Q: The target is an HxlR family transcriptional regulator from Terriglobus roseus: MPVDRKRFSSCPIERTLAVLSGRWKAVVVLNLFSGSKRYSDLLRHATGVTERVLTQVLRELEEDGVVQKTDGFWRLTELGFNLIAAMNGLLAWGVQHANALPER

The starting nanobody is: QVQLQESGGGLVQAGGSLRLSCAASGTDFADRMMGWYRQAPGKQREWVAGILGGGLILYADFVKGRFTISRDNAKNTVFLQMNSLKPEDTAVYYCNRIDLATFRALEPWGKGTQVTVSS

Structure prediction before any mutation:
Amino acid sequence: MPVDRKRFSSCPIERTLAVLSGRWKAVVVLNLFSGSKRYSDLLRHATGVTERVLTQVLRELEEDGVVQKTDGFWRLTELGFNLIAAMNGLLAWGVQHANALPER
Amino acid sequence: QVQLQESGGGLVQAGGSLRLSCAASGTDFADRMMGWYRQAPGKQREWVAGILGGGLILYADFVKGRFTISRDNAKNTVFLQMNSLKPEDTAVYYCNRIDLATFRALEPWGKGTQVTVSS
Repeated sequence: MPVDRKRFSSCPIERTLAVLSGRWKAVVVLNLFSGSKRYSDLLRHATGVTERVLTQVLRELEEDGVVQKTDGFWRLTELGFNLIAAMNGLLAWGVQHANALPER
Repeated sequence: QVQLQESGGGLVQAGGSLRLSCAASGTDFADRMMGWYRQAPGKQREWVAGILGGGLILYADFVKGRFTISRDNAKNTVFLQMNSLKPEDTAVYYCNRIDLATFRALEPWGKGTQVTVSS
């Protein structure tokens, strides 16, 4: 039986957004950019995330090939590192326009 | 206990340069986004620049290429090179850790370092 592989939109921006969709995915990827971390370290540094949510976020990021777990540490894959440059642009835009995009 | 010590401020003519330093202790420095803030008299503290432990860098729009943030994780130190200074850059400058989830600075604050730019 062939193994079904996750498939993405043919539109490049939609692929990026699908990988980063949800509140915590971007925060977790950014935390791992500073270095690999144990699950407990991620839980401590992602202020306000629950264990259930963090576990699900890591699983989804792993399925998308953005992170991997080796010897008890979560880290960015090569794909995950390549994603950081695009995320920097989105983060910068959000910071620069915070007054036009007020917090809840 | 986290301690933050800013230094390198001073009086400079418009168009001049200053290099600020911030030594941090009592924190997991390499794992934290570090940043610079400033507060002019009568104004609220505003974010200037940020840098993750891995080197990802962000600037406030008003910086417009004039400032450069950097860090030395081995020395738990963050820097701000400020060039082409303008009188409106006059403020007390603070460093701090920035929470990635909220993008807010964490308590406590240091005493800051005064930058004064004369016209």

A: All structures here are predicted, and effects on binding are computed from them rather than measured.

Q: Numbering each chain sequentially, what do L58P in the binder's CDR2 and F103G in CDR3 do?

A: The mutant ranks about the same, so the start remains the baseline. Proline keeps the contact with target Ala92 but loses Leu91, and glycine gives up packing against target Leu91 and Val95. New contacts from binder Met33 and Trp47 may compensate.

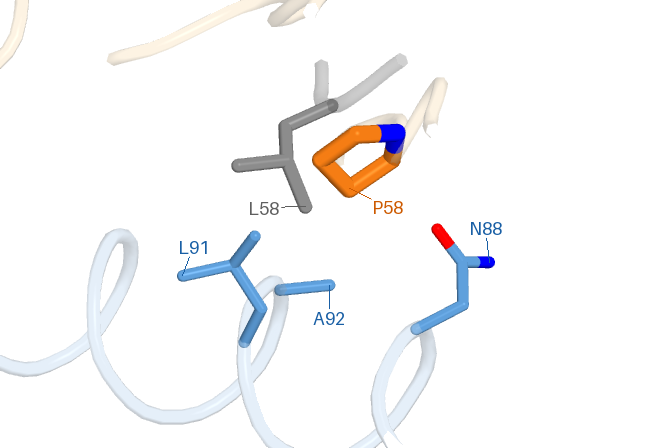
L58P near target Asn88, Leu91 and Ala92, with the old side chain gray, the new one orange and the target blue. These views use one predicted model apiece and draw its polar contacts as dashes; the discussion ignores those that don't recur across predictions.

Q: What about G54V in CDR2?

A: It ranks higher and becomes the baseline. Glycine grazes target Phe33 and Ser34, while valine has no lasting contact, so the contacts don't explain the gain. A less flexible loop is one possibility.

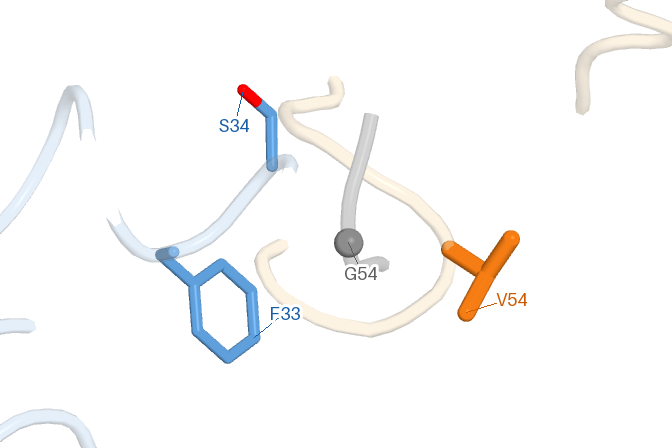
G54V beside target Phe33 and Ser34.

Q: And D28S in CDR1 with G55L in CDR2?

A: Together they are predicted to diminish binding. Serine loses the aspartate's hydrogen bond to target His45, and leucine finds no partner where glycine brushed target Phe33. Packing against target Lys37 and Val27 also disappears.

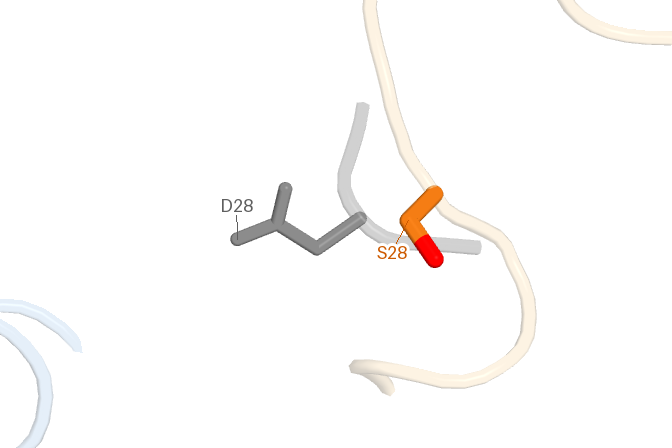
D28S, with the old binder laid onto the new pose.

Q: How do D28T and D31Y, both in CDR1, fare?

A: They rank far lower. In the baseline, binder Asp28 hydrogen-bonds to target His45 and binder Asp31 forms a salt bridge with target Lys37. The mutant cannot be placed reliably, but removing both acids plausibly spoils the match to this basic patch.

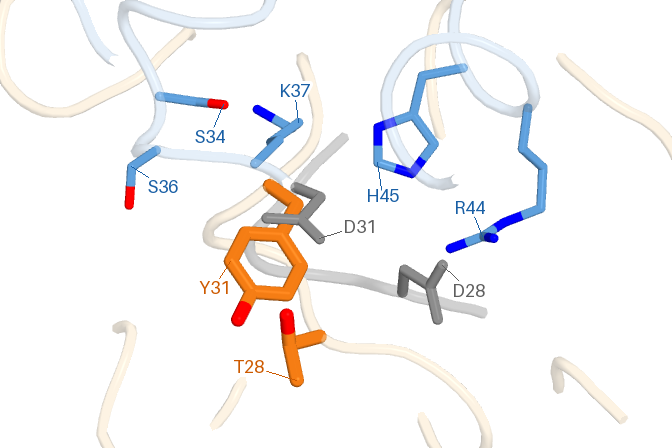
D31Y and D28T with target Ser34, Ser36, Lys37, Arg44 and His45.

Q: What happens with L52S in CDR2 and R104E in CDR3?

A: This mutant is predicted to bind far more weakly, and its position is uncertain. Serine replaces a leucine resting against target Leu30 and Phe33, while glutamate reverses the charge that paired with target Glu103. Lost hydrophobic packing, repulsion or both could be responsible.

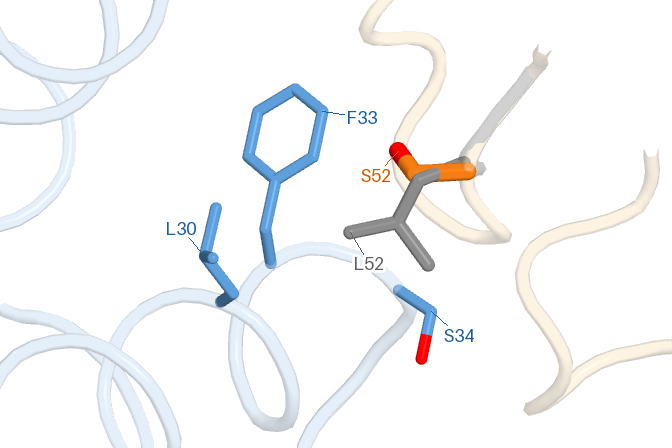
L52S laid onto the earlier design's pose, near target Leu30, Phe33 and Ser34.

Q: Suppose L52Y is paired with D31S?

A: That ranks worse. Tyrosine keeps leucine's packing partners and adds hydrogen bonds to target Ser34 and the backbone of Leu30 and Asn31. However, serine loses the salt bridge to target Lys37, and binder Asp28 loses its hydrogen bond. The added bonds apparently don't cover the costs.

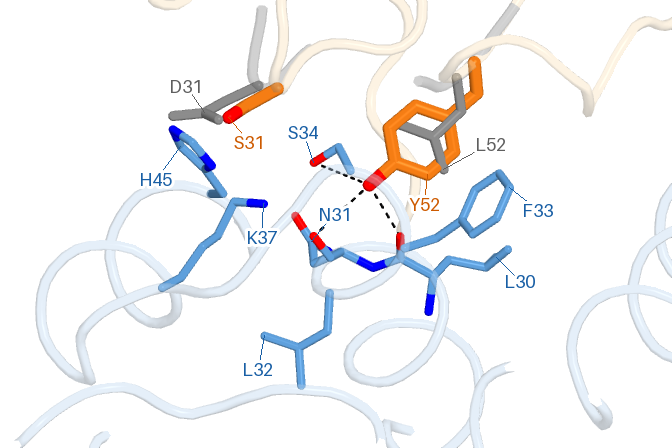
L52Y and D31S with target Leu30 through Ser34, Lys37 and His45.

Q: What of V54E in CDR2 and A101T in CDR3?

A: They are predicted to boost binding, and both join the baseline. Alanine lay against target Trp24 and Val27. Threonine keeps Trp24, trades Val27 for target Thr47 and hydrogen-bonds to that residue's backbone. Glutamate only skims target Phe33, so the new hydroxyl is a plausible contributor, though neither mutation is tested alone.

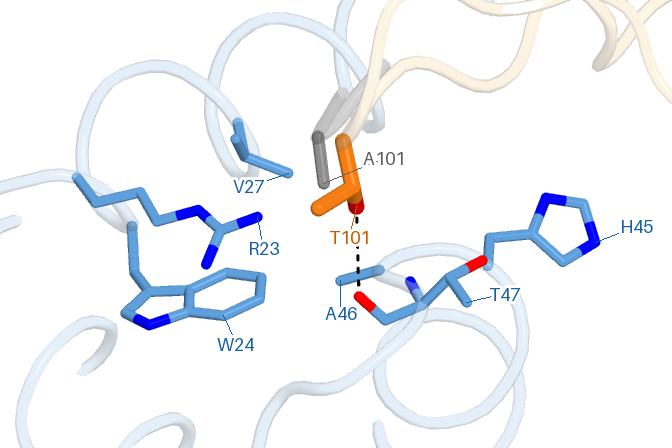
A101T among target Arg23, Trp24, Val27, His45, Ala46 and Thr47.

Q: How does G55R in CDR2 compare?

A: It ranks lower. Arginine, like glycine, hardly reaches target Phe33, so the contacts leave the drop unexplained.

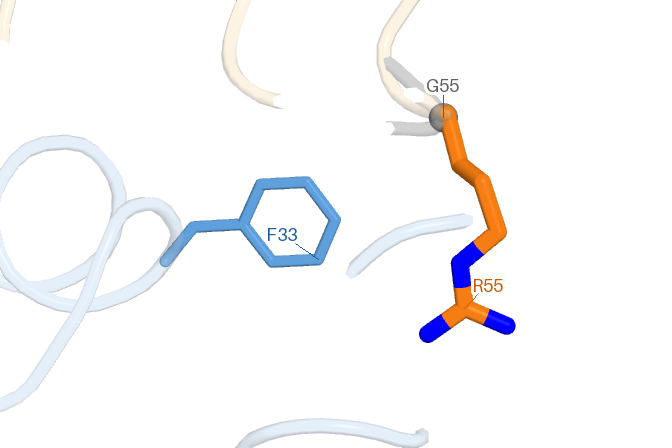
G55R beside target Phe33.

Q: And D28N in CDR1 with I57P in CDR2?

A: Weaker binding is predicted. Asparagine loses the hydrogen bond to target His45, and binder Asp31 loses its packing and salt bridge with target Lys37. Proline grazes target Asn88 as isoleucine did. The broken charge pair may matter, as may proline's constraint on the backbone.

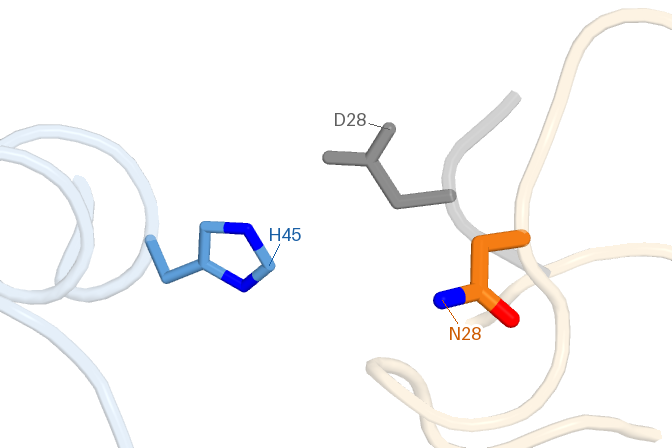
D28N beside target His45.

Q: What do D99S and R104Y do in CDR3?

A: The pair ranks far worse, with no dependable model of the complex. It removes the aspartate that hydrogen-bonds to target Thr47 and the arginine that pairs with target Glu103, suggesting that at least one of these polar links matters.

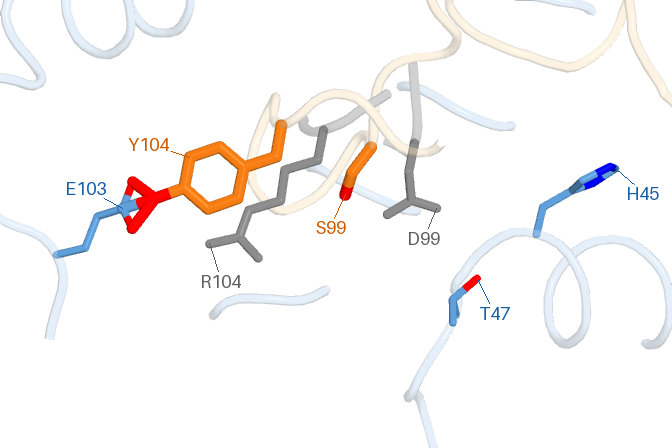
R104Y and D99S with target His45, Thr47 and Glu103.

Q: How about R32K in CDR1 with L58I in CDR2?

A: The ranking is essentially unchanged, and the baseline stays. Lysine, like arginine, only brushes target His45. Isoleucine retains target Leu91 and Ala92 and adds Val95, while binder Asp28 loses its hydrogen bond. Both swaps conserve side-chain character, which may explain the tolerance.

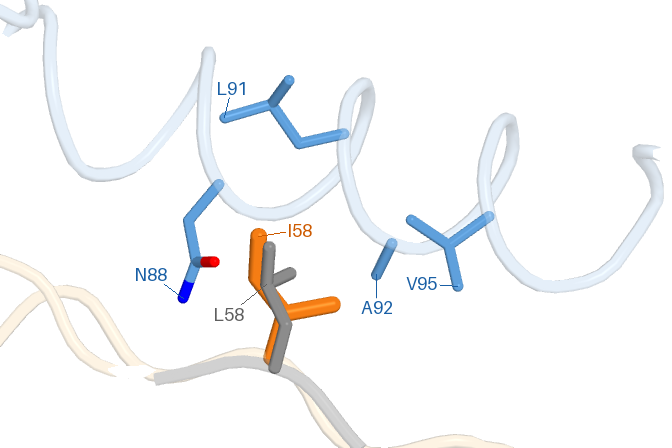
L58I with target Asn88, Leu91, Ala92 and Val95.

Q: And R32F together with G53V in CDR2?

A: This mutant is predicted to bind more tightly and becomes the baseline. Phenylalanine settles against target His45, and valine against target Phe33 and Ser34, where the old residues made only glancing contact. This added packing seems to outweigh the loss of binder Asp28's hydrogen bond and binder Leu52's contacts, though the credit cannot be divided.

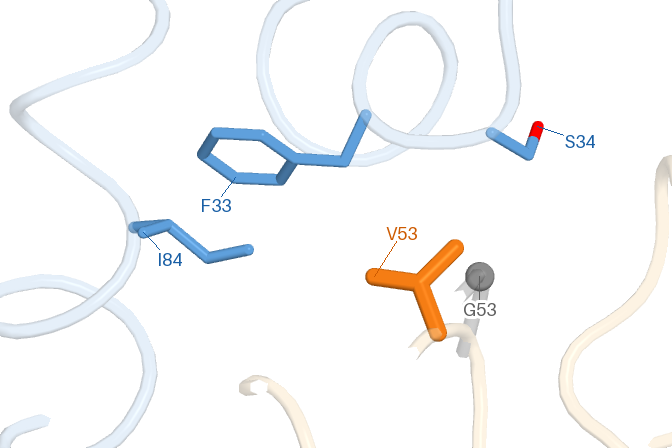
G53V near target Phe33, Ser34 and Ile84.

Q: What follows from D31N in CDR1 and L100A in CDR3?

A: They rank far lower, and the binder's placement is unresolved. Asparagine lacks the charge for a salt bridge with target Lys37, and alanine is probably too short to reproduce leucine's packing against target Leu30 and Asn31.

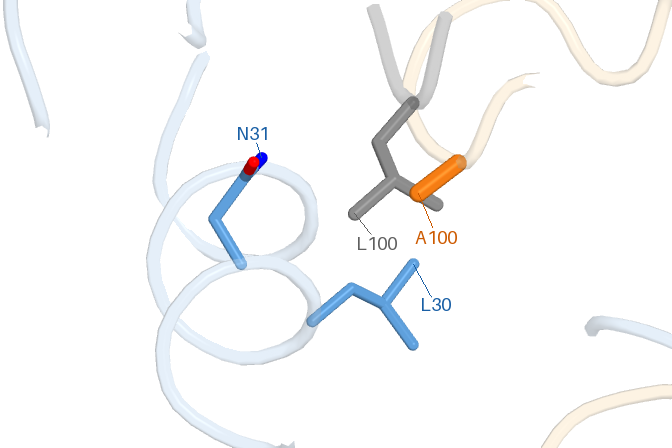
L100A beside target Leu30 and Asn31.

Q: What about F32L with L58A?

A: Predicted binding is greatly diminished, leaving no trustworthy pose. CDR1 loses the ring that lay against target His45, and CDR2 loses the leucine covering target Leu91 and Ala92. Since proline and isoleucine were tolerated at position 58 in other pairings, leucine itself may not be essential there.

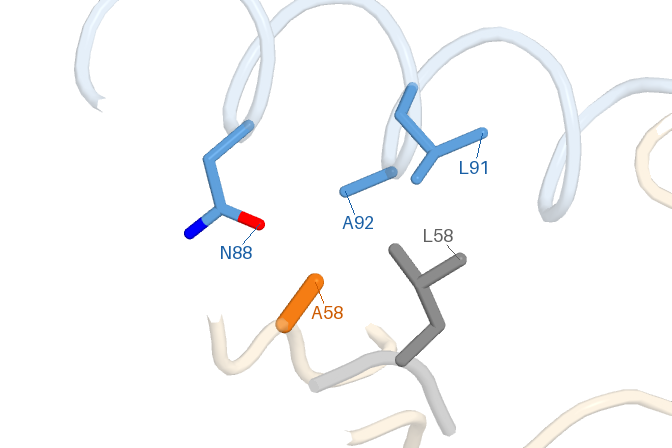
L58A near target Asn88, Leu91 and Ala92.

Q: How does L100F in CDR3 fare?

A: It ranks far worse. Leucine fits against target Leu30 and Asn31, whereas the mutant has no reliable placement. Phenylalanine is also hydrophobic, so size or shape is the likely problem.

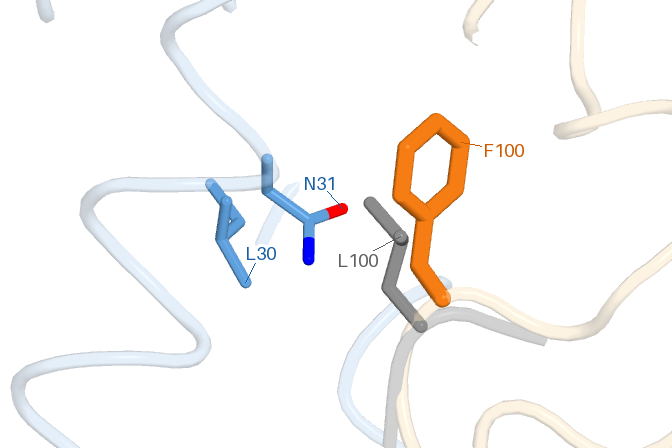
L100F beside target Leu30 and Asn31.

Q: And G55R in CDR2 with A105P in CDR3?

A: The combination ranks higher, and both are kept. Arginine lies against target Ile84, which glycine only grazed. Proline, like alanine, makes no steady contact but might stiffen CDR3. Binder Leu52 regains target Phe33, and binder Phe103 picks up target Leu30. G55R alone ranked lower on an earlier baseline, so the gain may come from proline or from arginine's changed surroundings.

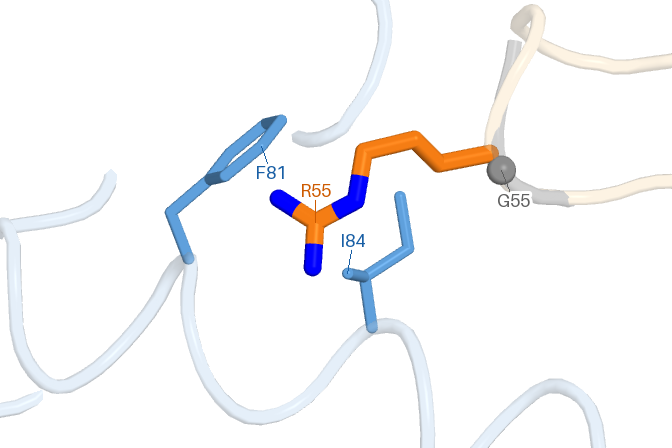
G55R near target Phe81 and Ile84.

Q: Which design is best overall?

A: That last mutant, which ranks far higher than the start and has a confidently predicted interface. It carries R32F, G53V, G54E, G55R, A101T and A105P: QVQLQESGGGLVQAGGSLRLSCAASGTDFADFMMGWYRQAPGKQREWVAGILVERLILYADFVKGRFTISRDNAKNTVFLQMNSLKPEDTAVYYCNRIDLTTFRPLEPWGKGTQVTVSS

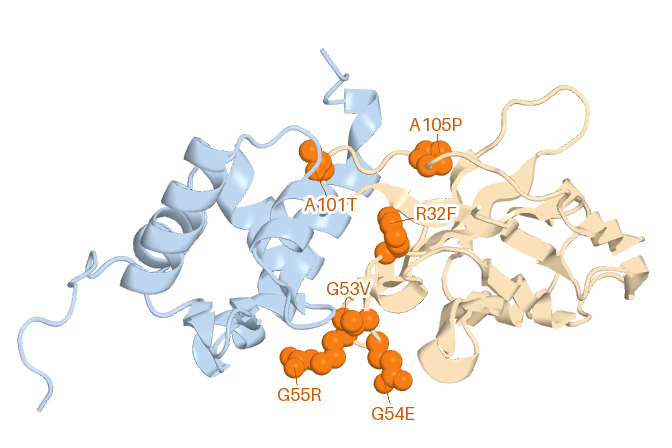
The final complex, with the target pale blue, the binder pale orange and side chains that differ from the start as orange spheres.

Q: What does this target want from a binder?

A: The predictions favor hydrophobic packing against its helices, supported by complementary charges. Binder Leu100 fits target Leu30 and Asn31, while binder Leu56, Leu58 and Phe103 gather around target Leu91. Binder Leu52 and Val53 cover target Phe33 and Ser34, and an aromatic ring at binder position 32 meets target His45.

Among polar contacts, they favor an acid at binder position 31 for target Lys37, arginine at 104 for target Glu103, and hydrogen bonds from binder Asp99 and Thr101 to target Thr47.

The clearest thing to avoid is phenylalanine at binder position 100. Every mutant that replaces binder Asp31, Asp99 or Arg104, or shrinks Leu58 or Leu100 to alanine, also ranks lower, although each carries a second mutation that may share the blame.